How does a binder grip a surface where greasy side chains lie among charged ones? It has to cover the former without stranding the latter away from water or a partner. Here that surface belongs to formylmethanofuran dehydrogenase from Methanomicrobia, and the binder is a nanobody.

Target: MAGDEMRIVTFRDIFQSEAQEMGRYSQEYQDLSAVVRLDQLDMKRLGLKDGQRVAVEGDSGTVVVTARTSDESPHPGVALMPNSPWSNRLVPEETDESRIPEFKNLKGRIVATEEKVKPISELLEELKG

Starting nanobody: EVQLVESGGGLVQPGGSLRLSCAASGRTSSIGTMAWFRQAPGQEREFVAGIILVVDYLLYADSVRGRFTNSRDNSKNTLYLQMNSLRAEDTAVYYCAATREVYISPRSLQKAELYWGQGTLVTVSS

Computed backbone of the complex, before any changes:
């Protein structure tokens, strides 16, 4: 059933940026980057639990990340993802030359998966091809 | 590119309330996050409250949670901070800030490069 489309908004995280500077191939960077944060109501509606692997399926691509529950503020219908090589798999390649906002506002479906999160080396190899 | 103008500061007794306003102008369509910071004499500027405009995601420092409320006027790019149950330690210059980025944590906002307003003084004194 593909009726669970969500908005996906990307964000910056200082700890993610610091981990990238220390080693972008590290597990720490992957753990901070390859995530999607979902509102508690969306987690329940989609049948997901904190820590579960999910595929985020957009018009431009699909990426597997770890779902995390957000509880600071309600944001039903909107998924939050760090800017990263993982979230970039969802971004259309065409870009407006006057792109002003530093964040992305995308659409996609979020479904449970048994596939694993791809390490950054694998993501980078696919860009070469 | 973005100009921020705060207003609403003043002198109030402990337990009182104030409402601060921050009017944004200029290239406001590119703003991802707006926030309030404050600075007491001899202290570093510290995060108070924030809002991610595209989703109305609200952030609060632990010291103000439950007492302060962010809100905004959709039509005017104006951010409000309702401050209730004010305490002497809330005395500070309050600054409005904005960025094109989206930040979902106070710690990240504390270290972000931001556009700043001029500040408005809040004094809580018995």
């Amino acid at each position: 059933m593909a009726g669970d489309e969500m908005r996906i908004v990307t964000f910056r995280d200082i700890f993610q940026s610091e981990a990238q500077e220390m080693g972008r191939y590290s597990q720490e960077y992957q753990d901070l980057s390859a995530v999607v944060r979902l509102d508690q109501l969306d987690m329940k509606r989609l049948g997901l639990k904190d820590g579960q692997r999910v595929a985020v399926e957009g018009d431009s691509g699909t990426v597997v990340v770890t779902a995390r529950t957000s509880d600071e503020s309600p944001h039903p219908g909107v998924a939050l993802m760090p800017n990263s090589p993982w979230s970039n798999r969802l971004v259309p390649e065409e870009t407006d030359e006057s792109r002003i906002p530093e964040f992305k506002n995308l659409k996609g479906r979020i479904v449970a998966t048994e596939e694993k999160v791809k390490p950054i080396s694998e993501l980078l190899e696919e860009l070469k091809g | 590119e973005v100009q921020l103008v705060e207003s609403g500061g003043g002198l109030v007794q402990p337990g009182g309330s104030l409402r601060l306003s921050c009017a944004a102008s200029g290239r406001t369509s590119s703003i991802g996050t707006m926030a309030w910071f404050r600075q007491a004499p001899g202290q570093e500027r510290e995060f108070v409250a924030g809002i991610i405009l595209v989703v109305d995601y609200l952030l609060y420092a632990d010291s103000v949670r439950g007492r302060f409320t962010n809100s905004r006027d959709n039509s005017k790019n104006t951010l409000y901070l309702q401050m209730n149950s004010l305490r002497a330690e809330d005395t500070a210059v309050y600054y409005c800030a904005a960025t094109r980025e989206v930040y979902i944590s106070p710690r990240s906002l504390q270290k972000a490069e931001l556009y700043w307003g001029q500040g408005t003084l809040v004094t809580v004194s018995s």

All structures and binding effects described here are computed, and none has been measured. Residues are numbered sequentially along each chain, without an antibody numbering scheme. Every substitution is made in the nanobody, on the best design so far, called the incumbent.

A quick check on I52→V, at a CDR2 position with no steady hold on the target: gain, loss or wash? A predicted gain, and this design becomes the incumbent. V52 makes no steady contact either, but the binder's I104 now reaches target L80. The smaller side chain may let the loops settle differently.

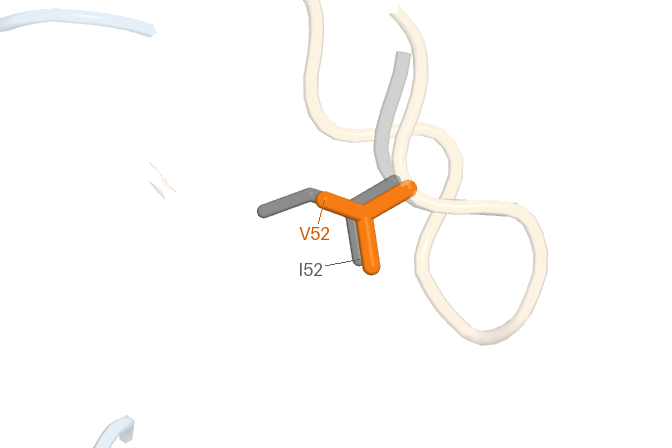
I52→V, with no target residue near enough to draw; close-ups show old side chains in gray, new ones in orange and target residues in blue. These views use one predicted model apiece and draw its polar contacts as dashes; the text counts only contacts that most of the models share.

What is the effect of V54→Q, V55→W and Y57→W in CDR2, with Y103→Q in CDR3? On the target, V54 touches R7, V9 and F103; V55 meets V78; Y57 lies against E72, S73, H75 and L80; and Y103 rests on R12. Strongly unfavourable: predicted binding suffers badly. No reliable pose emerges. Crowding by the tryptophans is plausible, but no substitution can be singled out.

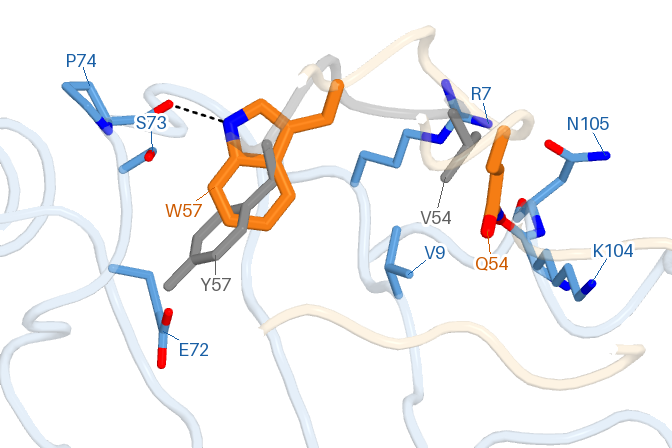
Y57→W and V54→Q, with target R7, V9, E72 and S73.

Consider I104→W, where the CDR3 isoleucine nestles against target F11, R37 and L80. Does it raise, lower or preserve binding? It lowers predicted binding sharply. Tryptophan keeps F11 and L80 and reaches V9, E72 and H75, but the binder's Y57 loses L80, and L58 loses its backbone hydrogen bond to target S73. The large ring seems to displace its neighbours.

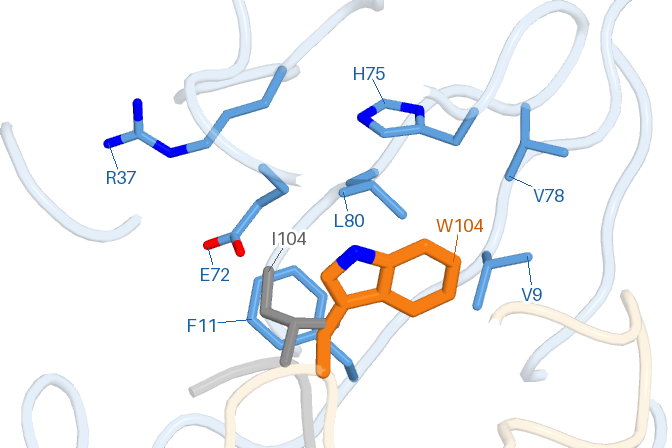
I104→W, with target V9, F11, E72, H75 and L80.

Say we put I104→Y into that same spot by target F11 and L80. Gain, loss or no real change? A large predicted loss, with no dependable pose. Both aromatic replacements fare poorly, suggesting a space better suited to a compact aliphatic side chain.

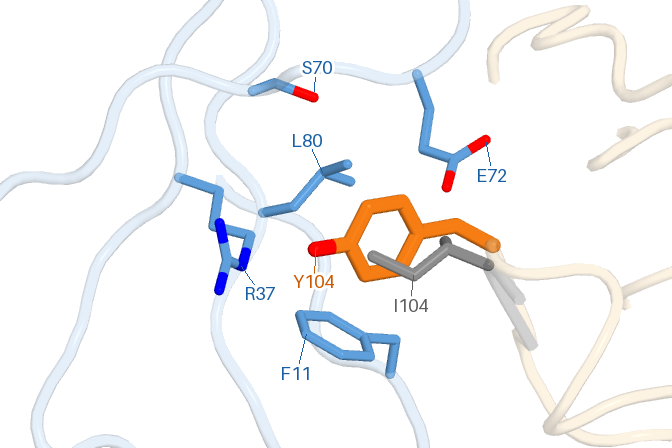
I104→Y, with target F11, R37 and L80.

G32 in CDR1 only grazes target F103, V54 covers target V9 and F103, and S108 in CDR3 hydrogen-bonds to the backbone of target I14. Do G32→Y, V54→S and S108→R make a stronger binder, a weaker one or neither? A much weaker one, by prediction, with no settled placement. Added bulk at 32 or 108 could be responsible, as could lost packing at 54.

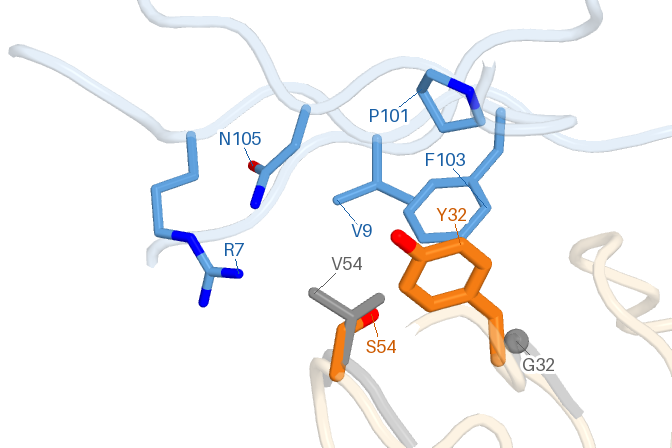
V54→S and G32→Y laid onto the incumbent's pose, with target R7, V9 and F103.

E101 in CDR3 forms a salt bridge with target R12 and sits near target E102. Y103 also leans on R12, and S108 holds target I14. Are E101→R, Y103→E and S108→Q a gain, a loss or a wash? A heavy computed loss, leaving the pose uncertain. An arginine facing R12 may be repelled, although that change is not tested alone.

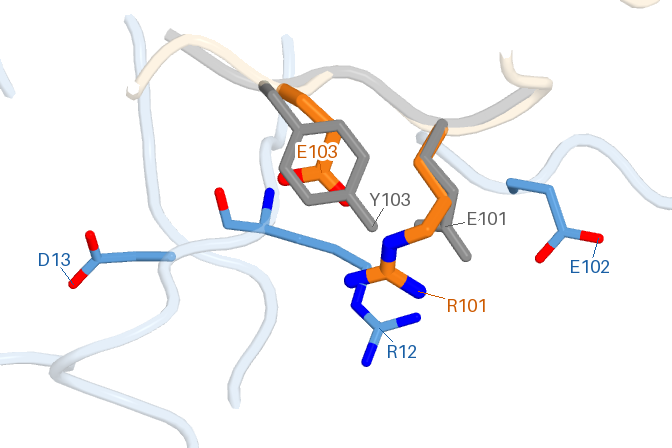
E101→R and Y103→E laid onto the incumbent's pose, with target R12, D13 and E102.

How would you characterise V54→E, given that valine packs against target V9 and F103 and makes a backbone hydrogen bond to target R7? Neutral: predicted binding is about the same, and the incumbent stays. Glutamate gives up those interactions for a salt bridge with R7, apparently an even trade.

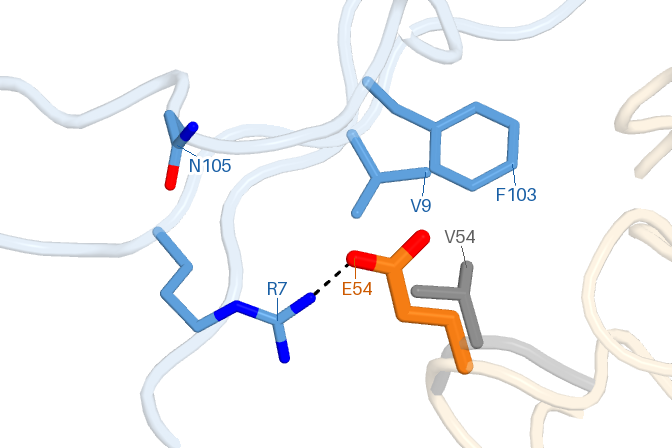
V54→E, with target R7, V9, F103 and N105.

Take Y57→R, replacing the ring that spans target E72, S73, H75 and L80. Does binding rise, fall or hold? It falls steeply in the prediction. Arginine retains only E72, hydrogen-bonding to its backbone. The pose shifts, and the binder's L58 lets go of target S73. A flexible, charged chain probably cannot replace the ring's broad face, even beside an acid.

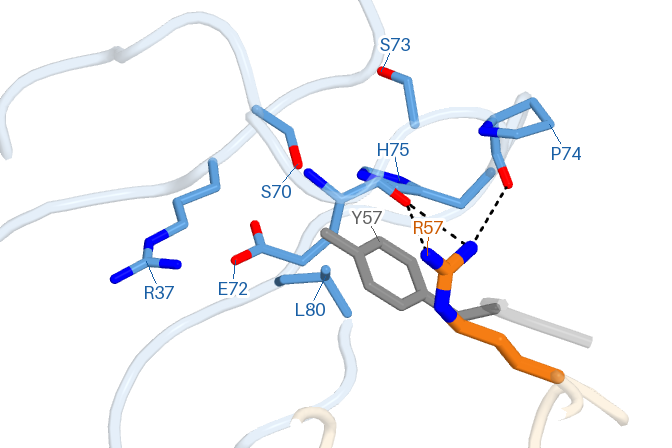
Y57→R, with target E72, S73, H75 and L80.

Suppose we combine Y57→W, at that same patch, with V102→P and S108→G. V102 touches target F11 and F103 and pairs backbones with target R12, while S108 bonds to target I14. Gain, loss or little change? A large modelled loss, without a trustworthy pose. Proline lacks a backbone NH and glycine lacks serine's hydroxyl, so either could break a hydrogen bond, and tryptophan may also fit poorly.

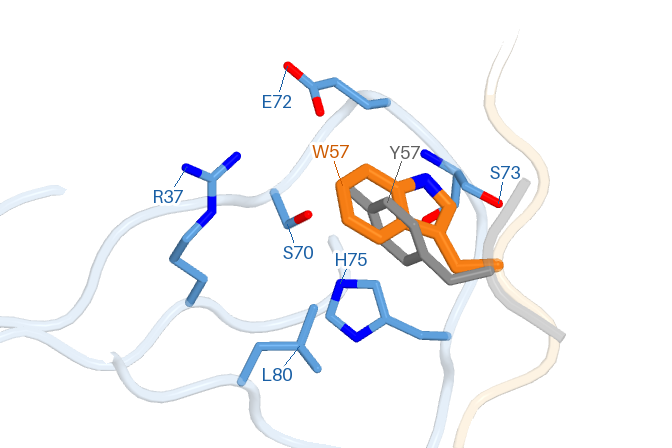
Y57→W laid onto the incumbent's pose, with target E72, S73, H75 and L80.

Where do Y57→L, Y103→K and I104→R belong: stronger, weaker or unchanged? The old residues cover the target's H75 patch, R12 and F11, respectively. Far weaker, as computed, and no convincing complex forms. Lysine beside R12, a charge on a hydrophobic patch and the missing ring are all possible causes.

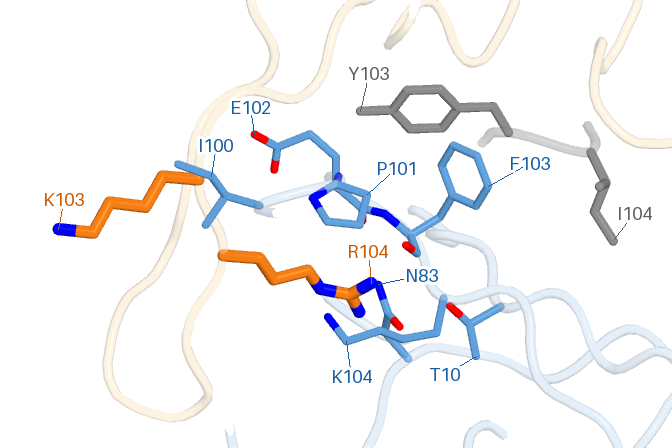
I104→R and Y103→K laid onto the incumbent's pose, with target T10, I100, E102 and F103.

Now V54→E returns, alongside V55→I, R100→K and K111→R. V54 sits by target R7, V9 and F103, and V55 on target V78. In CDR3, R100 pairs with target E102 and K111 rests on target I14. Gain, loss or wash? A predicted gain, and all four substitutions enter the incumbent.

E54 bridges to R7, I55 keeps V78, and K100 has no steady contact. R111 keeps I14 and adds a salt bridge with target E18, while the binder's E101 no longer presses on the like-charged E102. Since V54→E alone is neutral, the benefit probably involves the other changes, though none is isolated.

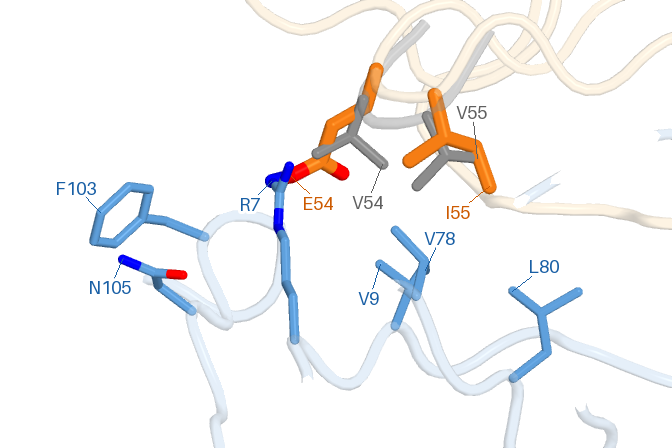
V54→E and V55→I, with target R7, V9, V78 and F103.

What do D56→S, S105→D and P106→S do? D56 just brushes target S73, and the other two have no lasting contact. The effect is favourable: predicted binding improves, and this design takes over as incumbent. S56 still brushes S73, S106 stays free, and D105 lies near target D13, a like charge. These contacts do not explain the improvement.

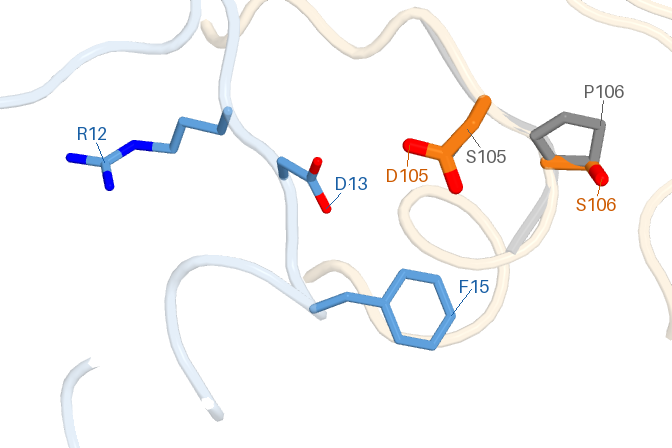
S105→D and P106→S, with target R12, D13 and F15.

Consider V102→Y, Y103→E and R111→N. On the target, V102 holds F11 and the R12 backbone, Y103 lies along R12, and R111 meets I14 and E18. Is binding raised, lowered or preserved? It is predicted to drop greatly. Y102 adds target V9 and K104, and E103 bridges to R12, but the binder's E101 loses its own bridge there. N111 loses E18, and I55 leaves target V78. The new contacts seem to cost established ones.

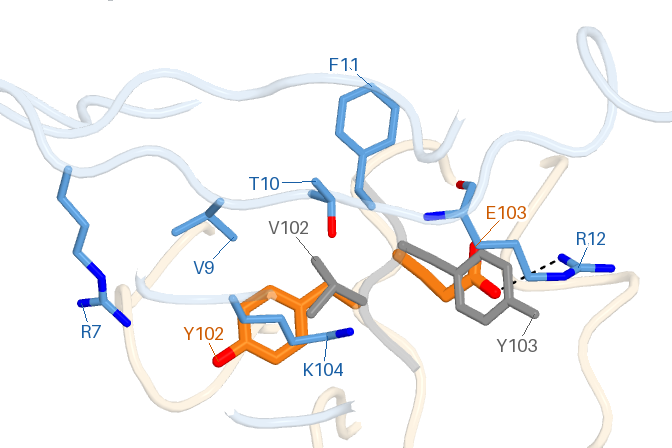
V102→Y and Y103→E, with target V9, F11, R12 and K104.

Say we make I55→M, L58→I, E101→Y and V102→G, whose old residues engage target V78, S73, R12 and F11, respectively. Gain, loss or no real change? A large predicted loss. M55 spreads onto target V9 and L80, and I58 keeps its backbone bond. However, Y101 cannot form the R12 salt bridge, and G102 keeps its backbone bond but uncovers F11. The bridges from E54 to target R7 and from framework R65 to target E72 also vanish. Extra packing apparently cannot repay these losses.

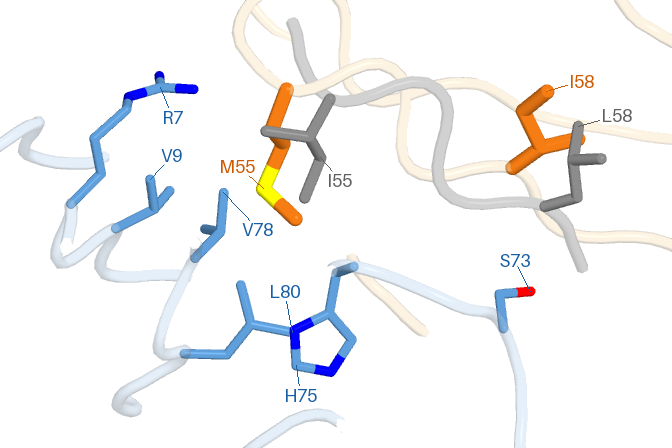
I55→M and L58→I, with target V9, S73, V78 and L80.

How would you sort I55→D, Y57→G, Y103→F and S108→G: stronger, weaker or unchanged? The old residues contact target V78, the H75 patch, R12 and I14, respectively. Much weaker, by prediction, with no credible pose. A charge against V78 and the removal of the Y57 ring are likely costs, but their shares cannot be separated.

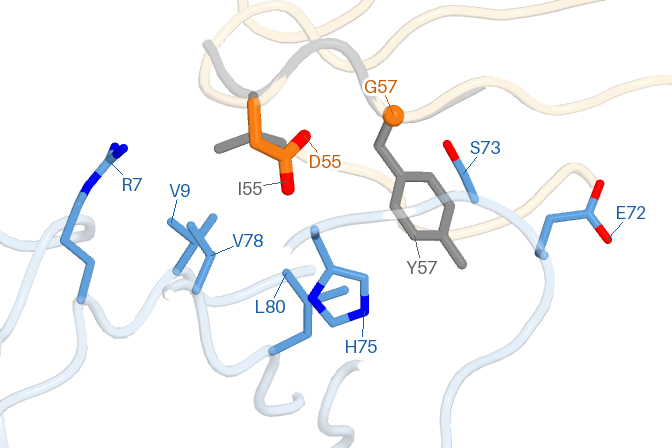
Y57→G and I55→D laid onto the incumbent's pose, with target E72, H75, V78 and L80.

The best design overall carries I52→V, V54→E, V55→I, D56→S, R100→K, S105→D, P106→S and K111→R. It is predicted to bind far better than the starting nanobody, with a confidently modelled interface.

Its sequence: EVQLVESGGGLVQPGGSLRLSCAASGRTSSIGTMAWFRQAPGQEREFVAGIVLEISYLLYADSVRGRFTNSRDNSKNTLYLQMNSLRAEDTAVYYCAATKEVYIDSRSLQRAELYWGQGTLVTVSS

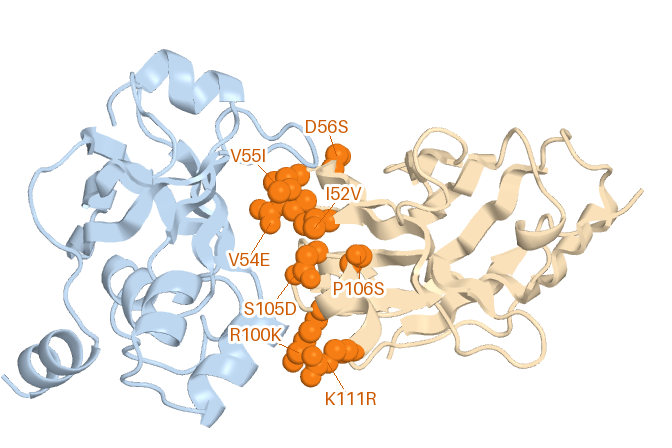
The final complex, with the target in pale blue, the binder in pale orange and side chains that differ from the start as orange spheres.

What, then, does this target want? The predictions favor compact hydrophobic side chains over its greasy strands: I104 against target F11 and L80, V102 against F11, and I55 against V78. They favor tyrosine at binder position 57, spanning target E72, S73, H75 and L80. Single substitutions support I104 and Y57 most directly.

Around that core, the favored design pairs opposite charges: binder E101 with target R12, R65 with E72, R111 with E18, and E54 with R7, although valine serves about as well at 54. It also keeps Y103 against target R12, R107 against F15, the hydrogen bond from S108 to I14, and the backbone bonds from L58 to S73 and V102 to R12.

The predictions argue against tryptophan or tyrosine at 104, arginine at 57, and combinations that disturb several of these anchors at once. Modest changes around an intact core fare best.